The target is a chemotaxis signal transduction protein from Pseudomonadales.

Target sequence: MNLAQSSDSSFDAAHALSVQHLSFRVRDAAYALPIDLVREIIEYHDVTSVPMMPAFIHGVINLRGNVVPVLDLAARFGFELTRPDKRTCIVIIDLAMEEHHQRIGLVVDAVDAVLDIDPQLVVPPPPFGAGIRTDFIAGMARNEQSFTIILNVAQVLSLDDIRQLSLAVSKGS

Starting minibinder sequence: MNVRPRVYYNPEEKEYELELISKDTGEVVAIMIIDDDEDGDIKKIYFKEGKYLSEIFKLAKEFLASR

In silico complex, binder last:
């Protein structure tokens, strides 16, 4: 096994330009995360504050009878809490944990598109982190005339945060 | 991809419902709800798999361009 160029057709597809991401906006910037994490996108509706939830969680929603914890990405990035409007969405992602799957809602200001991101064209973040913590950034993707910030979802949802969410959901809190 | 589009308008909510229907199963495999404003603001997307998410965005782009 080597790092030779992708002459294998399956390796070519994985290497080439078929890594698809959901693009969305938070404040003045475009962000993306891999579409294989995304389960659905719903319009914003009032998030229920629950005092037993970890401090980083902004509340829960009822998604067809299931309690789903919700994180406000603007607030997570250090901005003010999102003021919902007609474009505001909750992006439901599914994280594979060791023993179960954890659903988490991400409040975003708008959902834009699905982007095909060429990993070879992804660049590291600038030294100042593009307005958010650099450890939240997996890379920057250039799409013709703009940049999209590719989120490091594991860092945005740190392992401790994920464990706390998993425990809260299991206990029915 | 083996899907066909279907579009409904809801005048009470002032929304379009864009659907992808599997030609193989006849099931709805993706739904996108958009406002009937000029920007076509996205309210909701459901999809069974990631390939249908990409496809329904293509449908939305074509639909908004043609209305």
């Amino acid at each position: 096994m080597n790092l030779a160029q992708s002459s294998d057709s399956s390796f070519d597809a994985a290497h080439a330009l078929s890594v698809q991401h959901l693009s969305f906006r938070v404040r003045d910037a475009a962000y993306a995360l891999p579409i294989d994490l995304v389960r659905e996108i719903i319009e914003y509706h009032d998030v229920t504050s629950v005092p037993m939830m970890p401090a980083f969680i902004h509340g829960v929603i009822n998604l067809r009878g299931n309690v789903v914890p919700v994180l406000d990405l603007a607030a997570r990035f250090g901005f003010e809490l999102t003021r919902p409007d007609k474009r505001t969405c909750i992006v439901i992602i599914d994280l594979a944990m060791e023993e179960h799957h954890q659903r988490i809602g991400l409040v975003v200001d708008a959902v834009d598109a699905v982007l095909d991101i060429d990993p070879q064209l992804v660049v590291p973040p600038p030294p100042f982190g593009a307005g958010i913590r650099t450890d939240f950034i997996a890379g920057m993707a250039r799409n013709e005339q703009s940049f999209t910030i590719i989120l490091n979802v594991a860092q945005v949802l740190s392992l401790d945060d994920i464990r706390q969410l998993s425990l809260a959901v299991s206990k029915g809190s | 991809m083996n899907v066909r589009p279907r579009v409904y308008y809801n005048p009470e909510e002032k929304e379009y419902e864009l659907e992808l229907i599997s030609k193989d199963t006849g099931e709805v495999v993706a739904i996108m709800i958009i406002d009937d404003d000029e920007d076509g603001d996205i309210k909701k997307i459901y999809f069974k798999e990631g390939k249908y998410l990409s496809e329904i965005f293509k449908l939305a782009k074509e639909f908004l361009a043609s209305r």

All structures and changes in binding described here are predicted, not measured.

## Mutant 1

Problem: The binder's helical Gly50 grazes target Ile35. Is Gly50Trp at least as good as the baseline, the starting design?

Solution: No, its predicted binding falls short. No reliable pose emerges, perhaps because tryptophan is too bulky to sit beside Ile35.

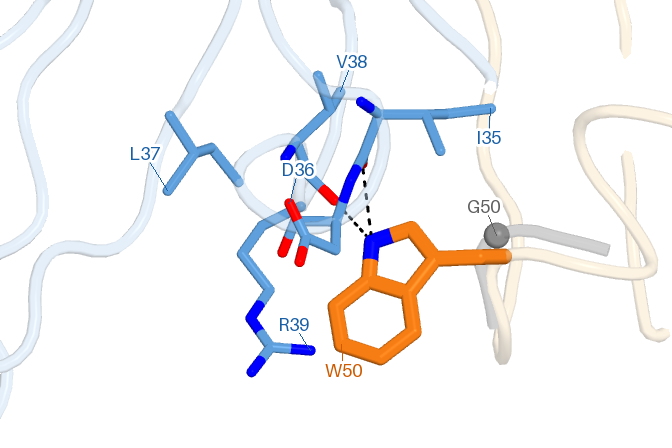
Gly50Trp near target Ile35 to Arg39, with the old residue gray, the new orange and the target's residues blue. Only one of the repeated predictions is pictured each time, with dashes for its possible hydrogen bonds; the discussion ignores those that don't recur across predictions.

## Mutant 2

Problem: On the binder's fourth strand, Lys43 meets target Glu43 through backbone hydrogen bonding, packing and a salt bridge. Does Lys43Glu gain or lose affinity?

Solution: It loses much of its predicted affinity. The binder cannot be placed with confidence, plausibly because like charges now face each other.

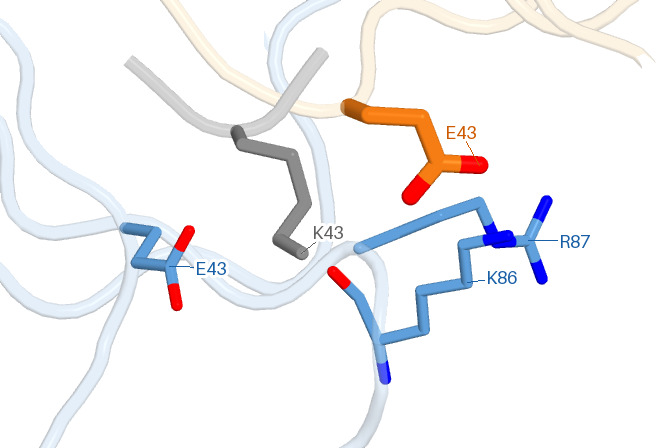
Lys43Glu with target Glu43, Lys86 and Arg87.

## Mutant 3

Problem: Phe47, on the same binder strand, rests against target Val38, Arg39 and Glu40. Does Phe47Asp bind better or worse than the baseline?

Solution: Far worse, by prediction. No dependable pose is found; aspartate probably sacrifices the ring's packing and may repel Glu40.

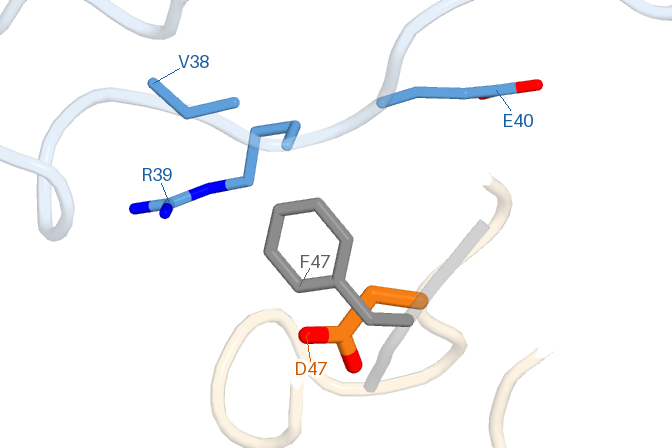
Phe47Asp with target Val38, Arg39 and Glu40.

## Mutant 4

Problem: The binder's strand residue Ile45 pairs backbones with target Ile41 and packs against it. Does Ile45Leu at least match the baseline?

Solution: No, modelled binding falls far short. The pose is uncertain, but leucine lacks the branching near the backbone that suits strands, and may fit poorly here.

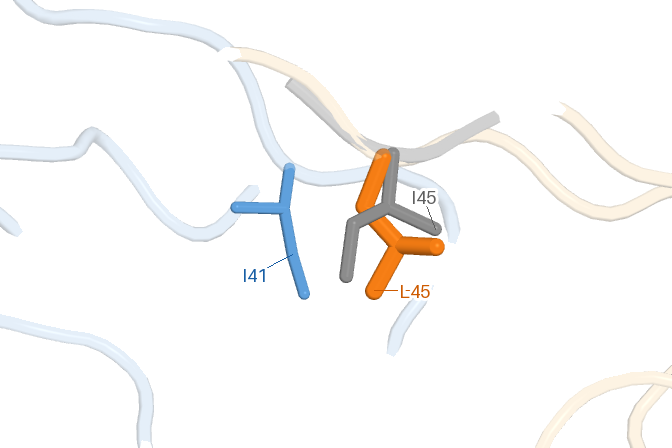
Ile45Leu laid onto the baseline pose, with target Ile41.

## Mutant 5

Problem: Asp37, in a binder loop, forms a salt bridge with target Lys86. Does Asp37Trp gain or lose affinity?

Solution: Neither; predicted affinity is about the same, and the baseline stays. Tryptophan finds no lasting contact, and binder Asp41 loses its bridge to target Arg87, suggesting these charge pairs contribute little.

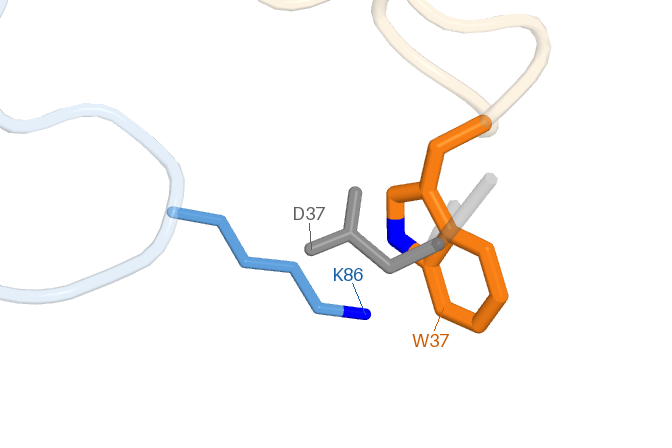
Asp37Trp with target Lys86.

## Mutant 6

Problem: In the binder's helix, Gly50 grazes target Ile35, while Phe57 contacts target Leu22 and Val111 through Val114. Does Gly50Ile with Phe57Tyr bind better or worse?

Solution: Much worse; computed binding drops, with no trustworthy pose. Isoleucine may crowd the target, or tyrosine's hydroxyl may suit the largely nonpolar patch poorly; the effects are not separated.

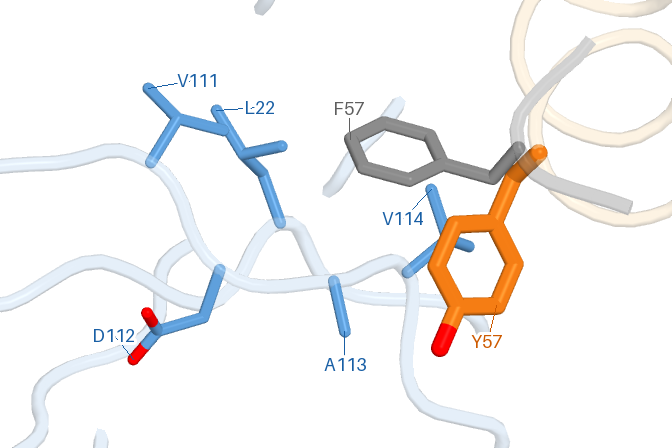
Phe57Tyr with target Leu22 and Val111 to Val114.

## Mutant 7

Problem: Binder Ile45 holds target Ile41 by packing and backbone hydrogen bonding. Is Ile45Val at least as good as the baseline?

Solution: Yes, it far surpasses it in predicted binding and becomes the baseline. Valine keeps both interactions, while binder Ile42 gains packing with target Val111, and binder Leu53 with target Val38. Trimming one carbon while keeping the branch probably lets the surfaces settle closer.

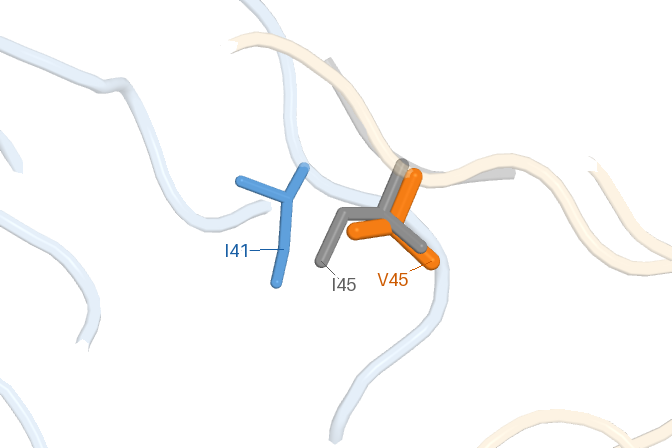
Ile45Val with target Ile41.

## Mutant 8

Problem: The binder's loop residue Asp41 now leans on target Arg87, and its Phe57 on target Leu22, Ile41, Val111, Ala113 and Val114. Does Asp41Val with Phe57Ile gain or lose affinity?

Solution: Predicted affinity falls sharply. Val41 packs against target Lys86 and Arg87, but Ile57 only brushes Leu22, Ala113 and Val114. Losing the broad ring is the likelier cause, though neither mutation is tested alone.

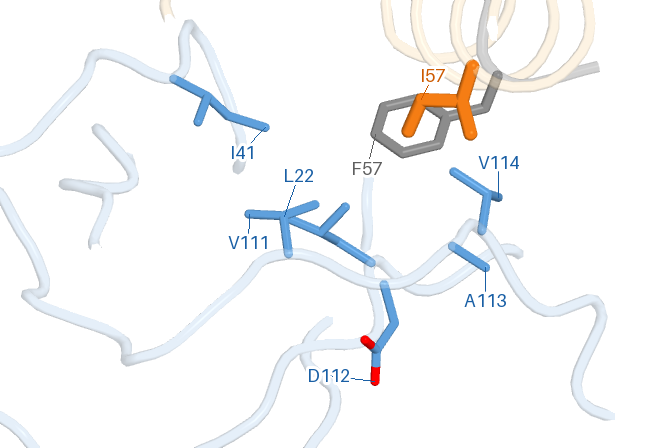
Phe57Ile with target Leu22, Ile41 and Val111 to Val114.

## Mutant 9

Problem: Binder Phe57 covers the nonpolar patch around target Leu22 and Val111. Does Phe57Trp bind better or worse?

Solution: It is predicted to bind far worse. No convincing pose results, so the larger ring may not fit.

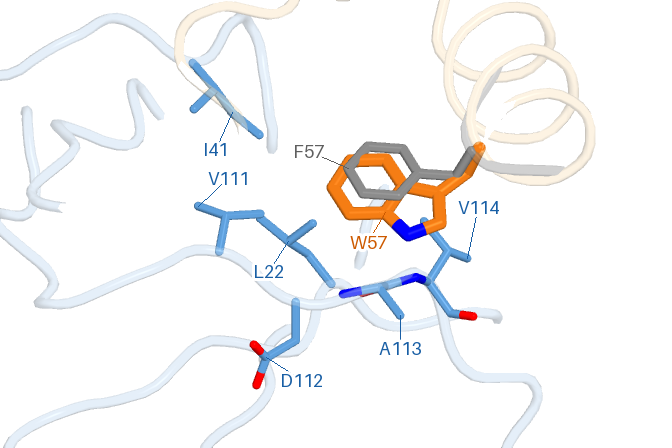
Phe57Trp laid onto the baseline pose, with target Leu22, Ile41 and Val111 to Val114.

## Mutant 10

Problem: Binder Asp41 rests on target Arg87, while the binder's helical Ala60 makes no consistent contact. Does Asp41Asn with Ala60Arg measure up to the baseline?

Solution: Yes, modelled binding is far stronger, and both mutations carry forward. Asn41 packs against target Lys86, and Arg60 skims target Asp112. Added positive charge near Asp112 may help, but these modest contacts neither explain the gain nor show which mutation supplies it.

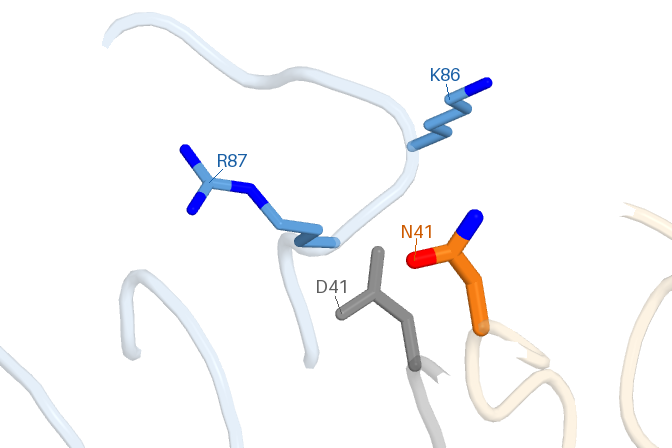
Asp41Asn with target Lys86 and Arg87.

## Mutant 11

Problem: The binder's strand residue Lys44 lightly touches target Ile41 and Ile42, and its Phe57 covers target Leu22, Ile41 and Val111 through Val114. Does Lys44Tyr with Phe57Ile gain or lose affinity?

Solution: It loses heavily in predicted affinity. Tyr44 hydrogen-bonds to target Glu40 and packs against target Ile42, but Ile57 merely grazes Val114. The binder shifts, losing the salt bridges of its Asp37 and Lys43 and the packing of its Ile42. The missing ring is again a plausible, unisolated cause.

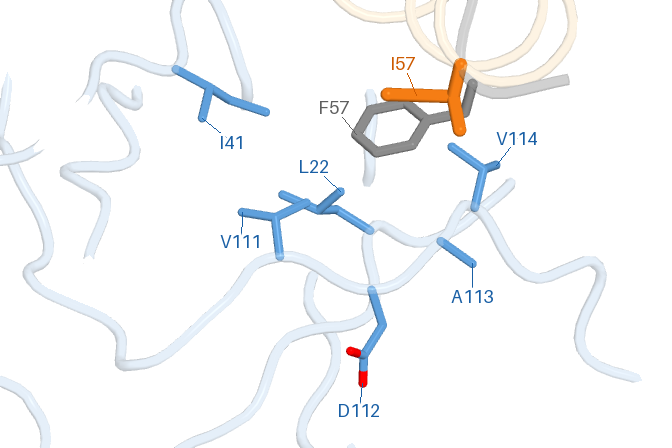
Phe57Ile with target Leu22, Ile41 and Val111 to Val114.

## Mutant 12

Problem: Binder Lys43 and Val45 pair backbones with target Glu43 and Ile41 respectively, the lysine adding a salt bridge. Does Lys43Ile with Val45Ile bind better or worse?

Solution: Far worse, as computed. The pose moves: Ile43 meets target Lys86 and Ile45 still contacts Ile41, but both backbone pairings and the bridge vanish. Removing the charge and restoring bulk probably unseat the strand.

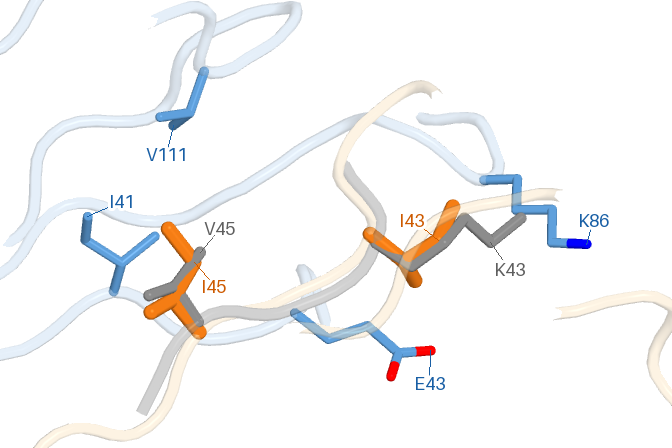
Lys43Ile and Val45Ile, with the baseline binder laid onto the new pose beside target Ile41, Glu43, Lys86 and Val111.

## Mutant 13

Problem: Binder Asn41 contacts target Lys86, and binder Phe47 lies against target Val38 and Arg39. Does Asn41Leu with Phe47Tyr at least equal the baseline?

Solution: No, predicted binding falls far below it. Leu41 contacts target Arg87 instead. Tyr47 hydrogen-bonds to the backbones of Val38 and Arg39 but packs only against Arg39, and binder Phe57 loses target Ile41 and Asp112. Whichever mutation is responsible, the new bonds apparently cannot replace the lost packing.

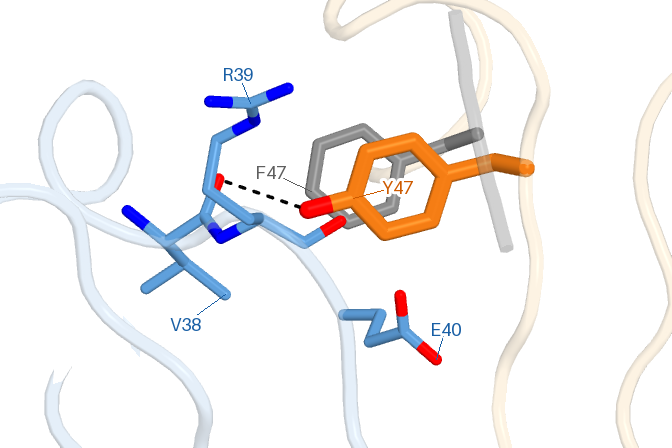
Phe47Tyr with target Val38, Arg39 and Glu40.

## Mutant 14

Problem: Binder Lys44 makes glancing contact with target Ile41 and Ile42. Does Lys44Trp gain or lose affinity?

Solution: A large loss is predicted. Tryptophan holds no stable contact and the binder shifts, breaking its Lys43 salt bridge and parting its Phe57 from target Asp112. Bulk here may disturb how the strand sits.

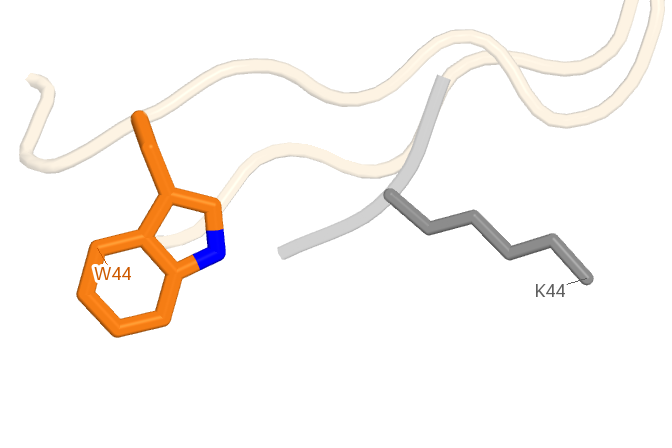
Lys44Trp, with the baseline binder laid onto the new pose and no target residue near enough to draw.

## Mutant 15

Problem: Binder Phe47 lies on target Val38 and Arg39, and binder Phe57 on the patch around target Leu22. Does Phe47Trp with Phe57Tyr bind better or worse?

Solution: Worse; expected binding drops steeply, and no reliable pose remains. Either enlarged side chain could be a poor fit.

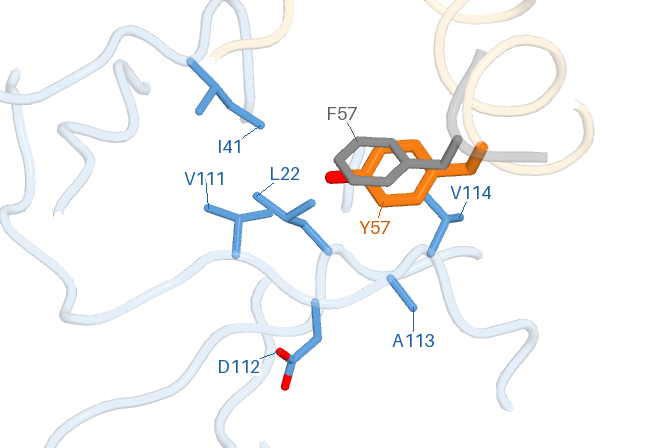
Phe57Tyr with target Leu22, Ile41 and Val111 to Val114.

## Mutant 16

Problem: Binder Gly50 grazes target Ile35. Is Gly50Ser at least as good as the baseline?

Solution: Yes, it surpasses it in predicted binding and is carried forward. Serine packs against Ile35 and hydrogen-bonds to target Asp36. It seems small enough to fit while offering the carboxylate a hydroxyl partner.

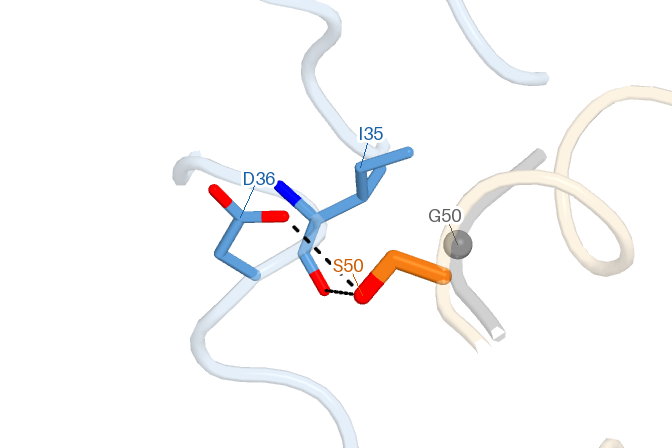
Gly50Ser with target Ile35 and Asp36.

## Mutant 17

Problem: Binder Phe47 contacts target Val38 and Arg39, and the binder's helical Leu53 contacts target Ile35 and Val38. Does Phe47Asp with Leu53Tyr gain or lose affinity?

Solution: It loses much of its computed affinity and has no dependable pose. Phe47Asp, damaging alone earlier, could account for this, leaving the effect of Leu53Tyr unknown.

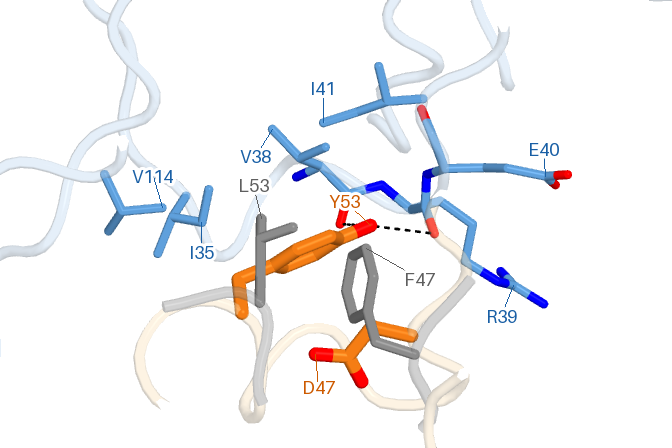
Phe47Asp and Leu53Tyr with target Ile35, Val38 to Ile41, and Val114.

## What the predictions favor

The best design is mutant 16, which carries Asp41Asn, Ile45Val, Gly50Ser and Ala60Arg and is predicted to bind far better than the start.

Final sequence: MNVRPRVYYNPEEKEYELELISKDTGEVVAIMIIDDDEDGNIKKVYFKESKYLSEIFKLRKEFLASR

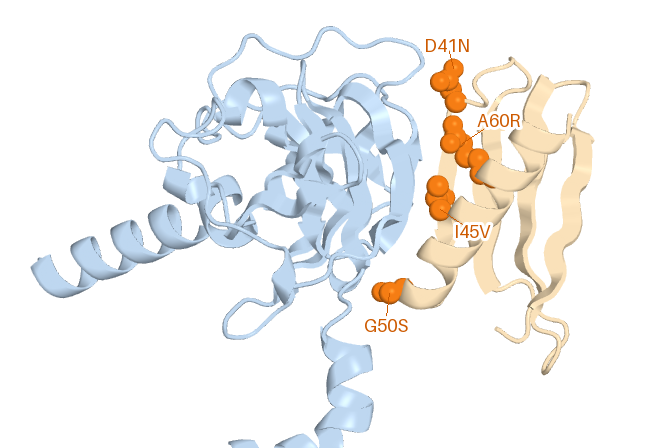
The final complex, with the target pale blue, the binder pale orange and side chains changed from the start as orange spheres.

The predictions favor a binder strand paired with target Ile41 and Glu43, with compact, branched Val45 and positively charged Lys43. Nonpolar packing surrounds it: binder Phe47 on target Val38 and Arg39, binder Leu53 on target Ile35 and Val38, and binder Phe57 across target Leu22, Ile41 and Val111 through Val114. Small, polar Ser50 suits target Ile35 and Asp36, while binder Asn41 and Arg60 are supported only as a pair.

In the binder, the predictions disfavor negative charge at 43 or 47, side chains larger than valine at 45, and tryptophan at 44, 50 or 57. Every mutant replacing Phe47 or Phe57, alone or alongside another mutation, is predicted to bind far worse, so both rings are best kept.